Scientist: The target is bacterial ribosome-binding factor A: MKERKKYEIIKVLSEILEKFNIFENVVFTLVDVKLPKKGGYLKVFLSIFPESKAKQLISFFQKNEKSIRKELKENVYLRHLPAKIVFYQSFEFKEAEKVYRLLNKIKLGEK

The starting design is a 79-residue minibinder: MKIDFKKVIAKLQEIYEKEKEKQEEKEKNGEYDSNTEFIEMLLKKVKIGKKMYDEAKDDKTKKRITLFILYSIKNVLLN

Where do they meet?

Colleague: The binder's second and third helices cover target strands bearing Val27, Thr29 and Phe49, between the target's polar Glu15 and Glu18 and its hydrophobic Phe93, Val99 and Leu103. All structures, and all judgments of whether binding rises, falls or holds, are computed rather than measured.

Scientist: With the start as the reference, does K2F with M41L make a better or worse binder?

Colleague: A better one, by prediction, and it becomes the reference. Phe2 grazes the target's Tyr100 rather than Leu103 and Lys107, while Leu41 rests on target Glu18 as methionine does. The binder's Tyr71 gains a hydrogen bond to the target's Glu95 backbone. Neither substitution can take sole credit.

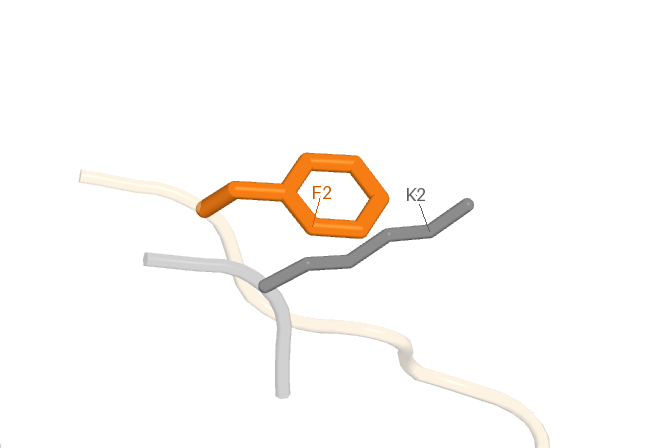
The K2F substitution, with the old side chain gray and the new one orange; target residues, blue in close-ups, are too distant to appear here. Dashes in these pictures mark polar contacts in a single prediction; some don't hold up in repeat predictions, and the text doesn't count them.

Scientist: How does the K7E, L41F, L78E variant bind?

Colleague: More weakly than the reference, in the model. Glu7 and Phe41 add contact with the target's Leu108 and Lys19 respectively, but Glu78 only brushes target Leu102, which leucine packs against, and the binder's Tyr71 loses its new hydrogen bond. A charge beside Leu102 may be unwelcome, though the cause isn't isolated.

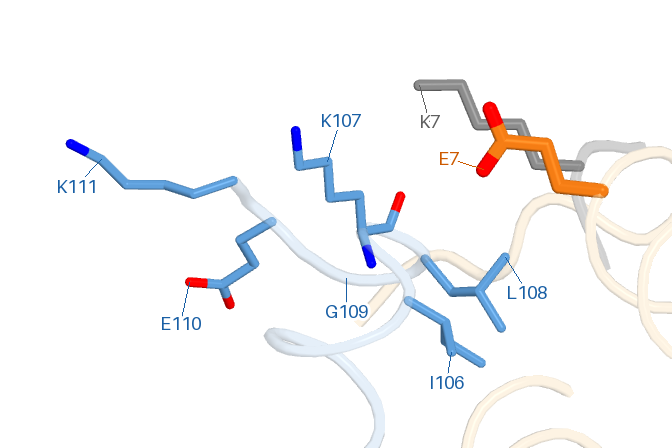
K7E beside target residues Ile106 through Lys111.

Scientist: What is the effect of L67S?

Colleague: Negative, as predicted. Leu67 lies against the target's Phe93 and Ala96. Serine keeps Phe93 and hydrogen-bonds to the target's Glu92 backbone, but the binder shifts and its residues 68, 70 and 71 lose contacts. Leucine's shape probably helps seat the third helix.

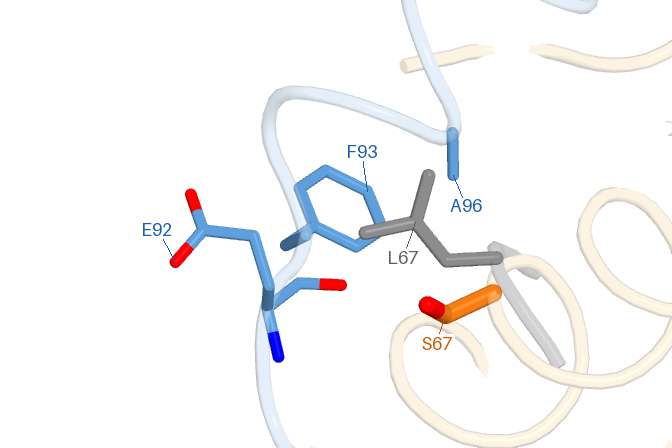
L67S with target Glu92, Phe93 and Ala96.

Scientist: Are M52L, L67I and Y71F together an upgrade or a downgrade?

Colleague: A predicted downgrade. Leu52 adds the target's Pro50, and Ile67 trades target Ala96 for Tyr100. Phe71 stays well packed but lacks the hydroxyl that bonds to the target's Glu95 backbone. That loss is a plausible cause, as is isoleucine's different shape.

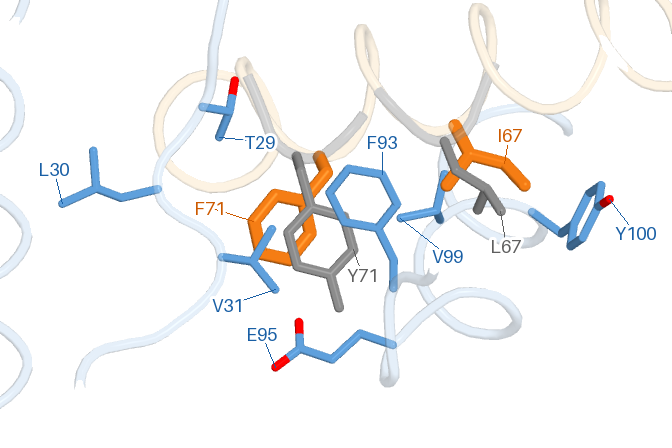
Y71F and L67I among target Thr29, Val31, Phe93, Glu95, Val99 and Tyr100.

Scientist: Should F68I strengthen or weaken binding?

Colleague: It is predicted to strengthen it greatly, giving a new reference. Isoleucine keeps phenylalanine's contacts with the target's Val27, Phe28, Thr29, Ser47 and Phe49, and adds Ile48. The binder's Met52 now reaches target Asn25 and Val26, and its Thr61 reaches Phe49. The smaller, branched side chain seems to let the helices settle against the strands.

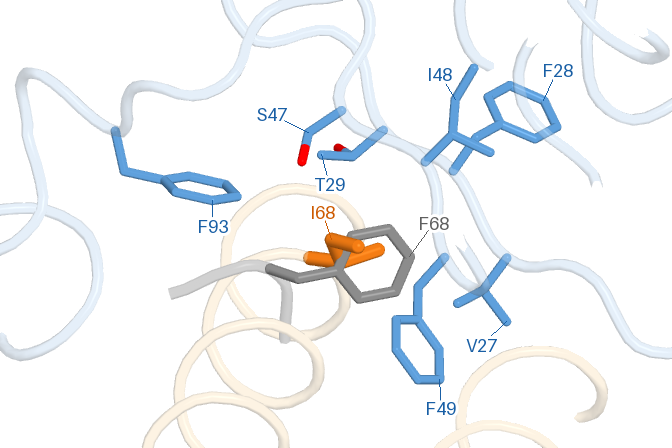
F68I against target Val27 to Thr29, Ser47 to Phe49, and Phe93.

Scientist: Do F38N, R64L and L78Q give a better or worse binder?

Colleague: A better one, computationally, and all three enter the reference. Asn38 hydrogen-bonds to the target's Glu15, where phenylalanine only packs. Leu64 exchanges arginine's hydrogen bonds to target Ser47 and Ile48 for packing on Phe49 and Phe93. Gln78 keeps target Leu102, and the binder's Glu37 gains a salt bridge to target Lys19. Pairing polar with polar and hydrophobic with aromatic may help, but the contributions can't be separated.

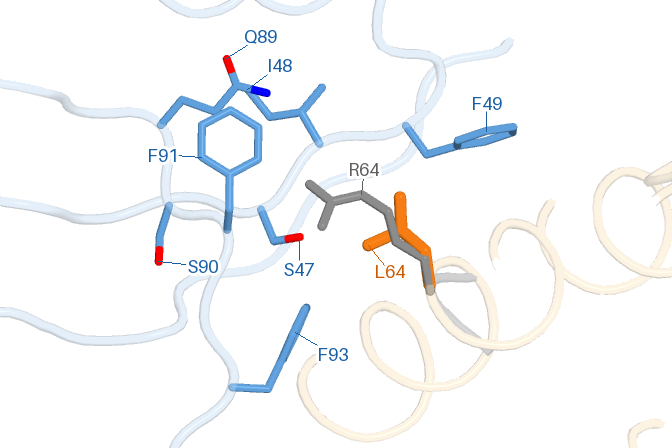
R64L near target Ser47, Ile48, Phe49 and Phe93.

Scientist: How does K11F with K45Q compare?

Colleague: It is expected to bind much as the reference does, so it isn't kept. Phe11 packs against the target's Ile106 and Leu108, which lysine hardly reaches. Gln45 loses the salt bridge to target Glu18 but retains the hydrogen bond to the Phe28 backbone. Either the bridge is dispensable or the new packing offsets it.

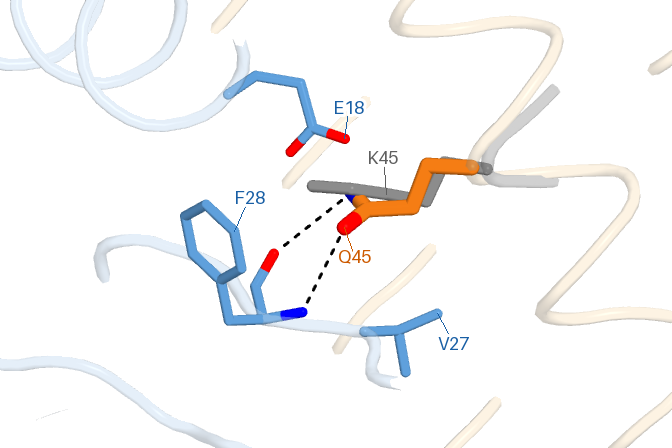
K45Q with target Glu18, Val27 and Phe28.

Scientist: What is the effect of V76D?

Colleague: Strongly negative, in the prediction. The binder's Val76 hydrogen-bonds through its backbone to target Lys11. With aspartate the binder moves, that bond goes, and residue 76 merely skims target Tyr100. Since aspartate has the same backbone, its charge presumably disturbs how this end of the binder sits.

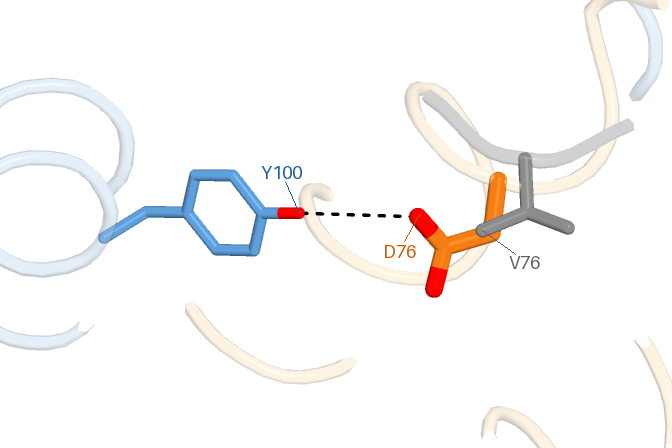
V76D near target Tyr100, with the old binder laid onto the new pose.

Scientist: Is N38F with I68F an upgrade or a downgrade?

Colleague: A large predicted downgrade. No reliable placement emerges, so there are no new contacts to compare with Asn38's bond to target Glu15 or Ile68's fit on the strands. Reversing the favorable substitution at 68 probably contributes, yet the start accommodates both phenylalanines, so the severity is unexplained.

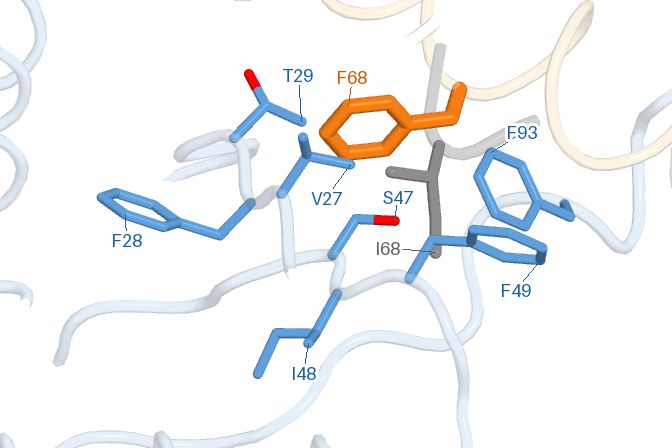
I68F with target Val27 to Thr29, Ser47 to Phe49, and Phe93.

Scientist: Do I3L, L64V and Q78L strengthen or weaken binding?

Colleague: Neither; predicted binding holds about level, and the reference stands. Leu3 loses a faint contact with target Tyr100. Val64 leaves the target's Phe49 and only grazes Phe93, while Leu78 meets target Leu102 as glutamine does. These positions appear to have some latitude.

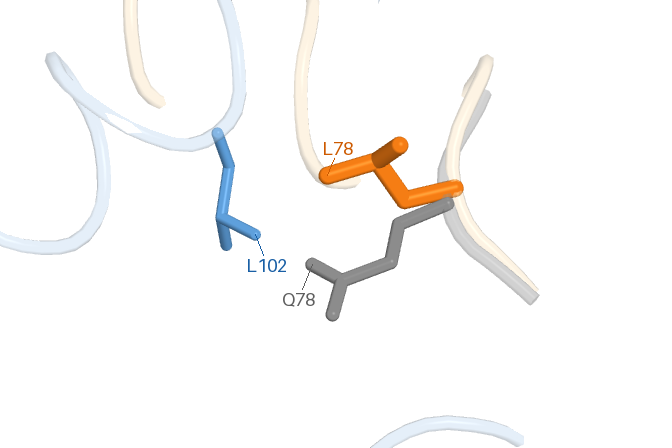
Q78L beside target Leu102.

Scientist: Does K45Y make a better or worse binder?

Colleague: A far worse one, as modelled. Lysine's links to the target's Glu18 and Phe28 backbone vanish, tyrosine finds no lasting partner, and the binder sits differently. Since glutamine is tolerated in the earlier pair, ring bulk or the lost backbone bond is a likelier cause than lost charge.

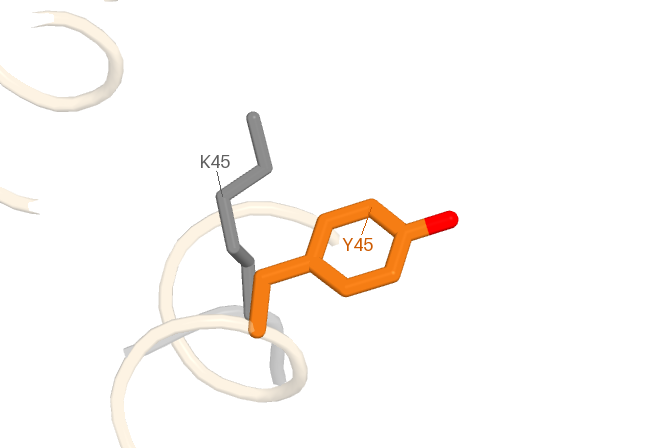
K45Y, with the old binder laid onto the new pose and no target residue near enough to draw.

Scientist: How does the M52F variant bind?

Colleague: About as the reference does, by prediction, so methionine stays. Phenylalanine keeps the target's Asn25, Val26, Val27 and Phe49 and adds Pro50, while the binder's Leu64 loses Phe49. There seems to be room for a ring but no net benefit.

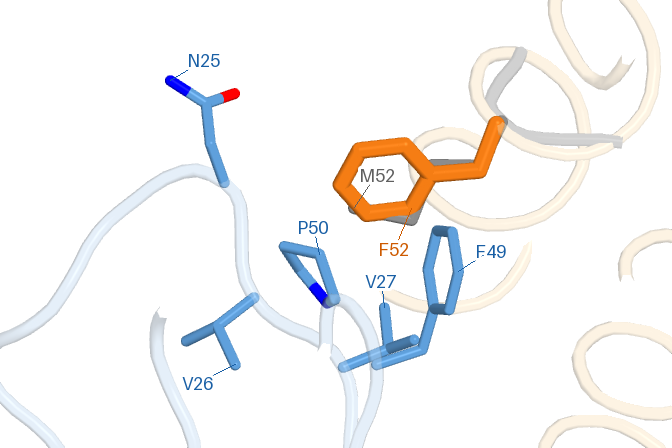
M52F with target Asn25, Val26, Val27, Phe49 and Pro50.

Scientist: What is the effect of K11R, K74Q and V76F?

Colleague: The computed effect is strongly negative. The binder shifts: Arg11 moves from near the target's Ile106 to Val26 and Val27, and Gln74 from target Val99 and Leu102 to Phe49 and Phe93. Phe76 loses the bond to target Lys11, and the binder's Ser72 loses its bond to target Thr29. The resemblance to V76D casts suspicion on position 76, without clearing the others.

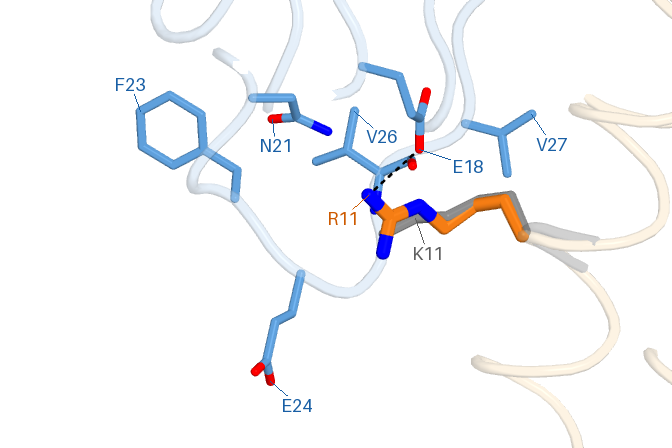
K11R near target Glu18, Val26 and Val27, with the old binder laid onto the new pose.

Scientist: Is Q78F an upgrade or a downgrade?

Colleague: A sideways move in the model, and not adopted. Phenylalanine keeps the target's Leu102 and adds Ile106, but extra packing so near the binder's end apparently counts for little.

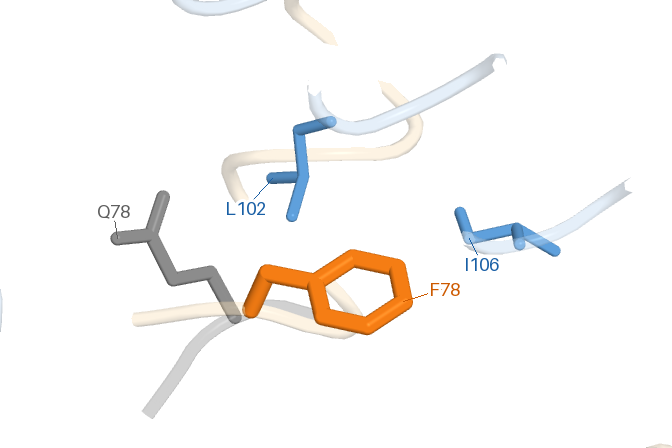
Q78F with target Leu102 and Ile106.

Scientist: Should K7R, L64V and I73M strengthen or weaken binding?

Colleague: Neither; predicted binding barely moves, and the reference is unchanged. Arg7, like lysine, has no stable target partner. Val64 loosens contact with the target's Phe49 and Phe93, and Met73 takes isoleucine's place on target Leu103. Again, valine seems acceptable at 64.

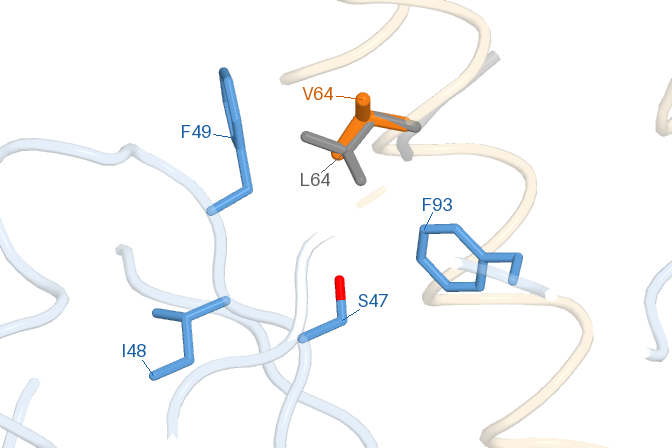
L64V near target Ser47, Ile48, Phe49 and Phe93.

Scientist: Does K7N give a better or worse binder?

Colleague: A comparable one, by prediction, so it isn't kept. Asparagine just brushes the target's tail, Leu108 to Lys111, where lysine has no consistent contact. Position 7 looks peripheral.

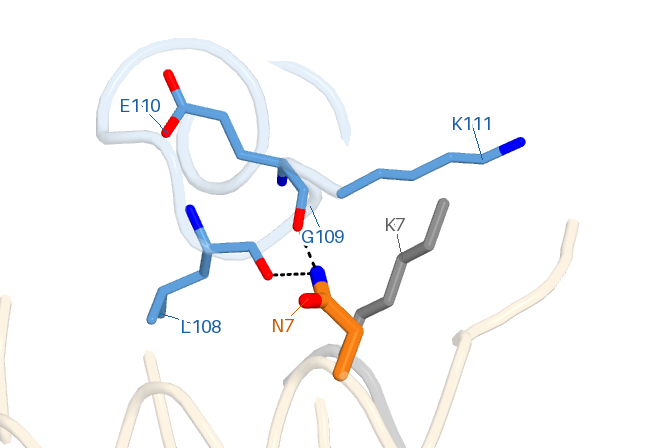
K7N beside target Leu108 through Lys111.

Scientist: Which design is best overall?

Colleague: The one from round six, carrying K2F, F38N, M41L, R64L, F68I and L78Q. It is predicted to bind far better than the start, with a confidently modelled interface: MFIDFKKVIAKLQEIYEKEKEKQEEKEKNGEYDSNTENIELLLKKVKIGKKMYDEAKDDKTKKLITLIILYSIKNVLQN

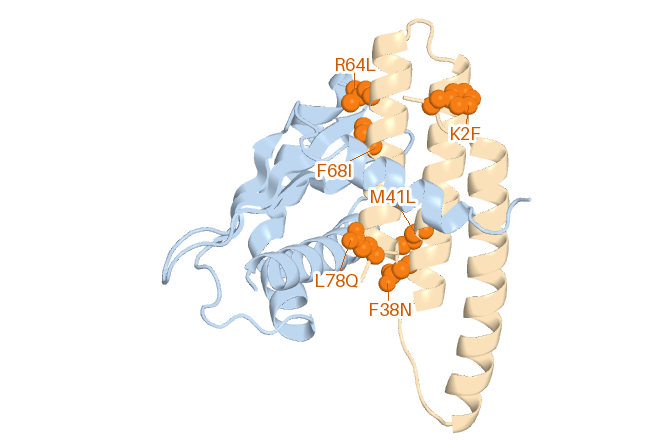
The final complex, with the target pale blue, the binder pale orange and side chains that differ from the start as orange spheres.

Scientist: So what does this target want from a binder?

Colleague: The predictions favor a closely fitted third helix. The clearest preference is isoleucine over phenylalanine at binder position 68, against the target's strands. Around it they favor Leu67 on target Phe93, Tyr71 with its hydroxyl reaching the target's backbone, and hydrophobic residues at 52 and 64 near target Phe49. The binder's Ser72 and Asn75 supply hydrogen bonds to target Thr29.

On the second helix, they favor a slender hydrogen-bond donor at 45 for the target's Phe28 backbone. Asn38 facing target Glu15 and Glu37 facing Lys19 fit too, though neither is tested alone.

They favor keeping valine at 76, and avoiding aspartate there, tyrosine at 45 and serine at 67. Larger hydrophobic residues at 52 or 78 add contacts without improving predicted binding.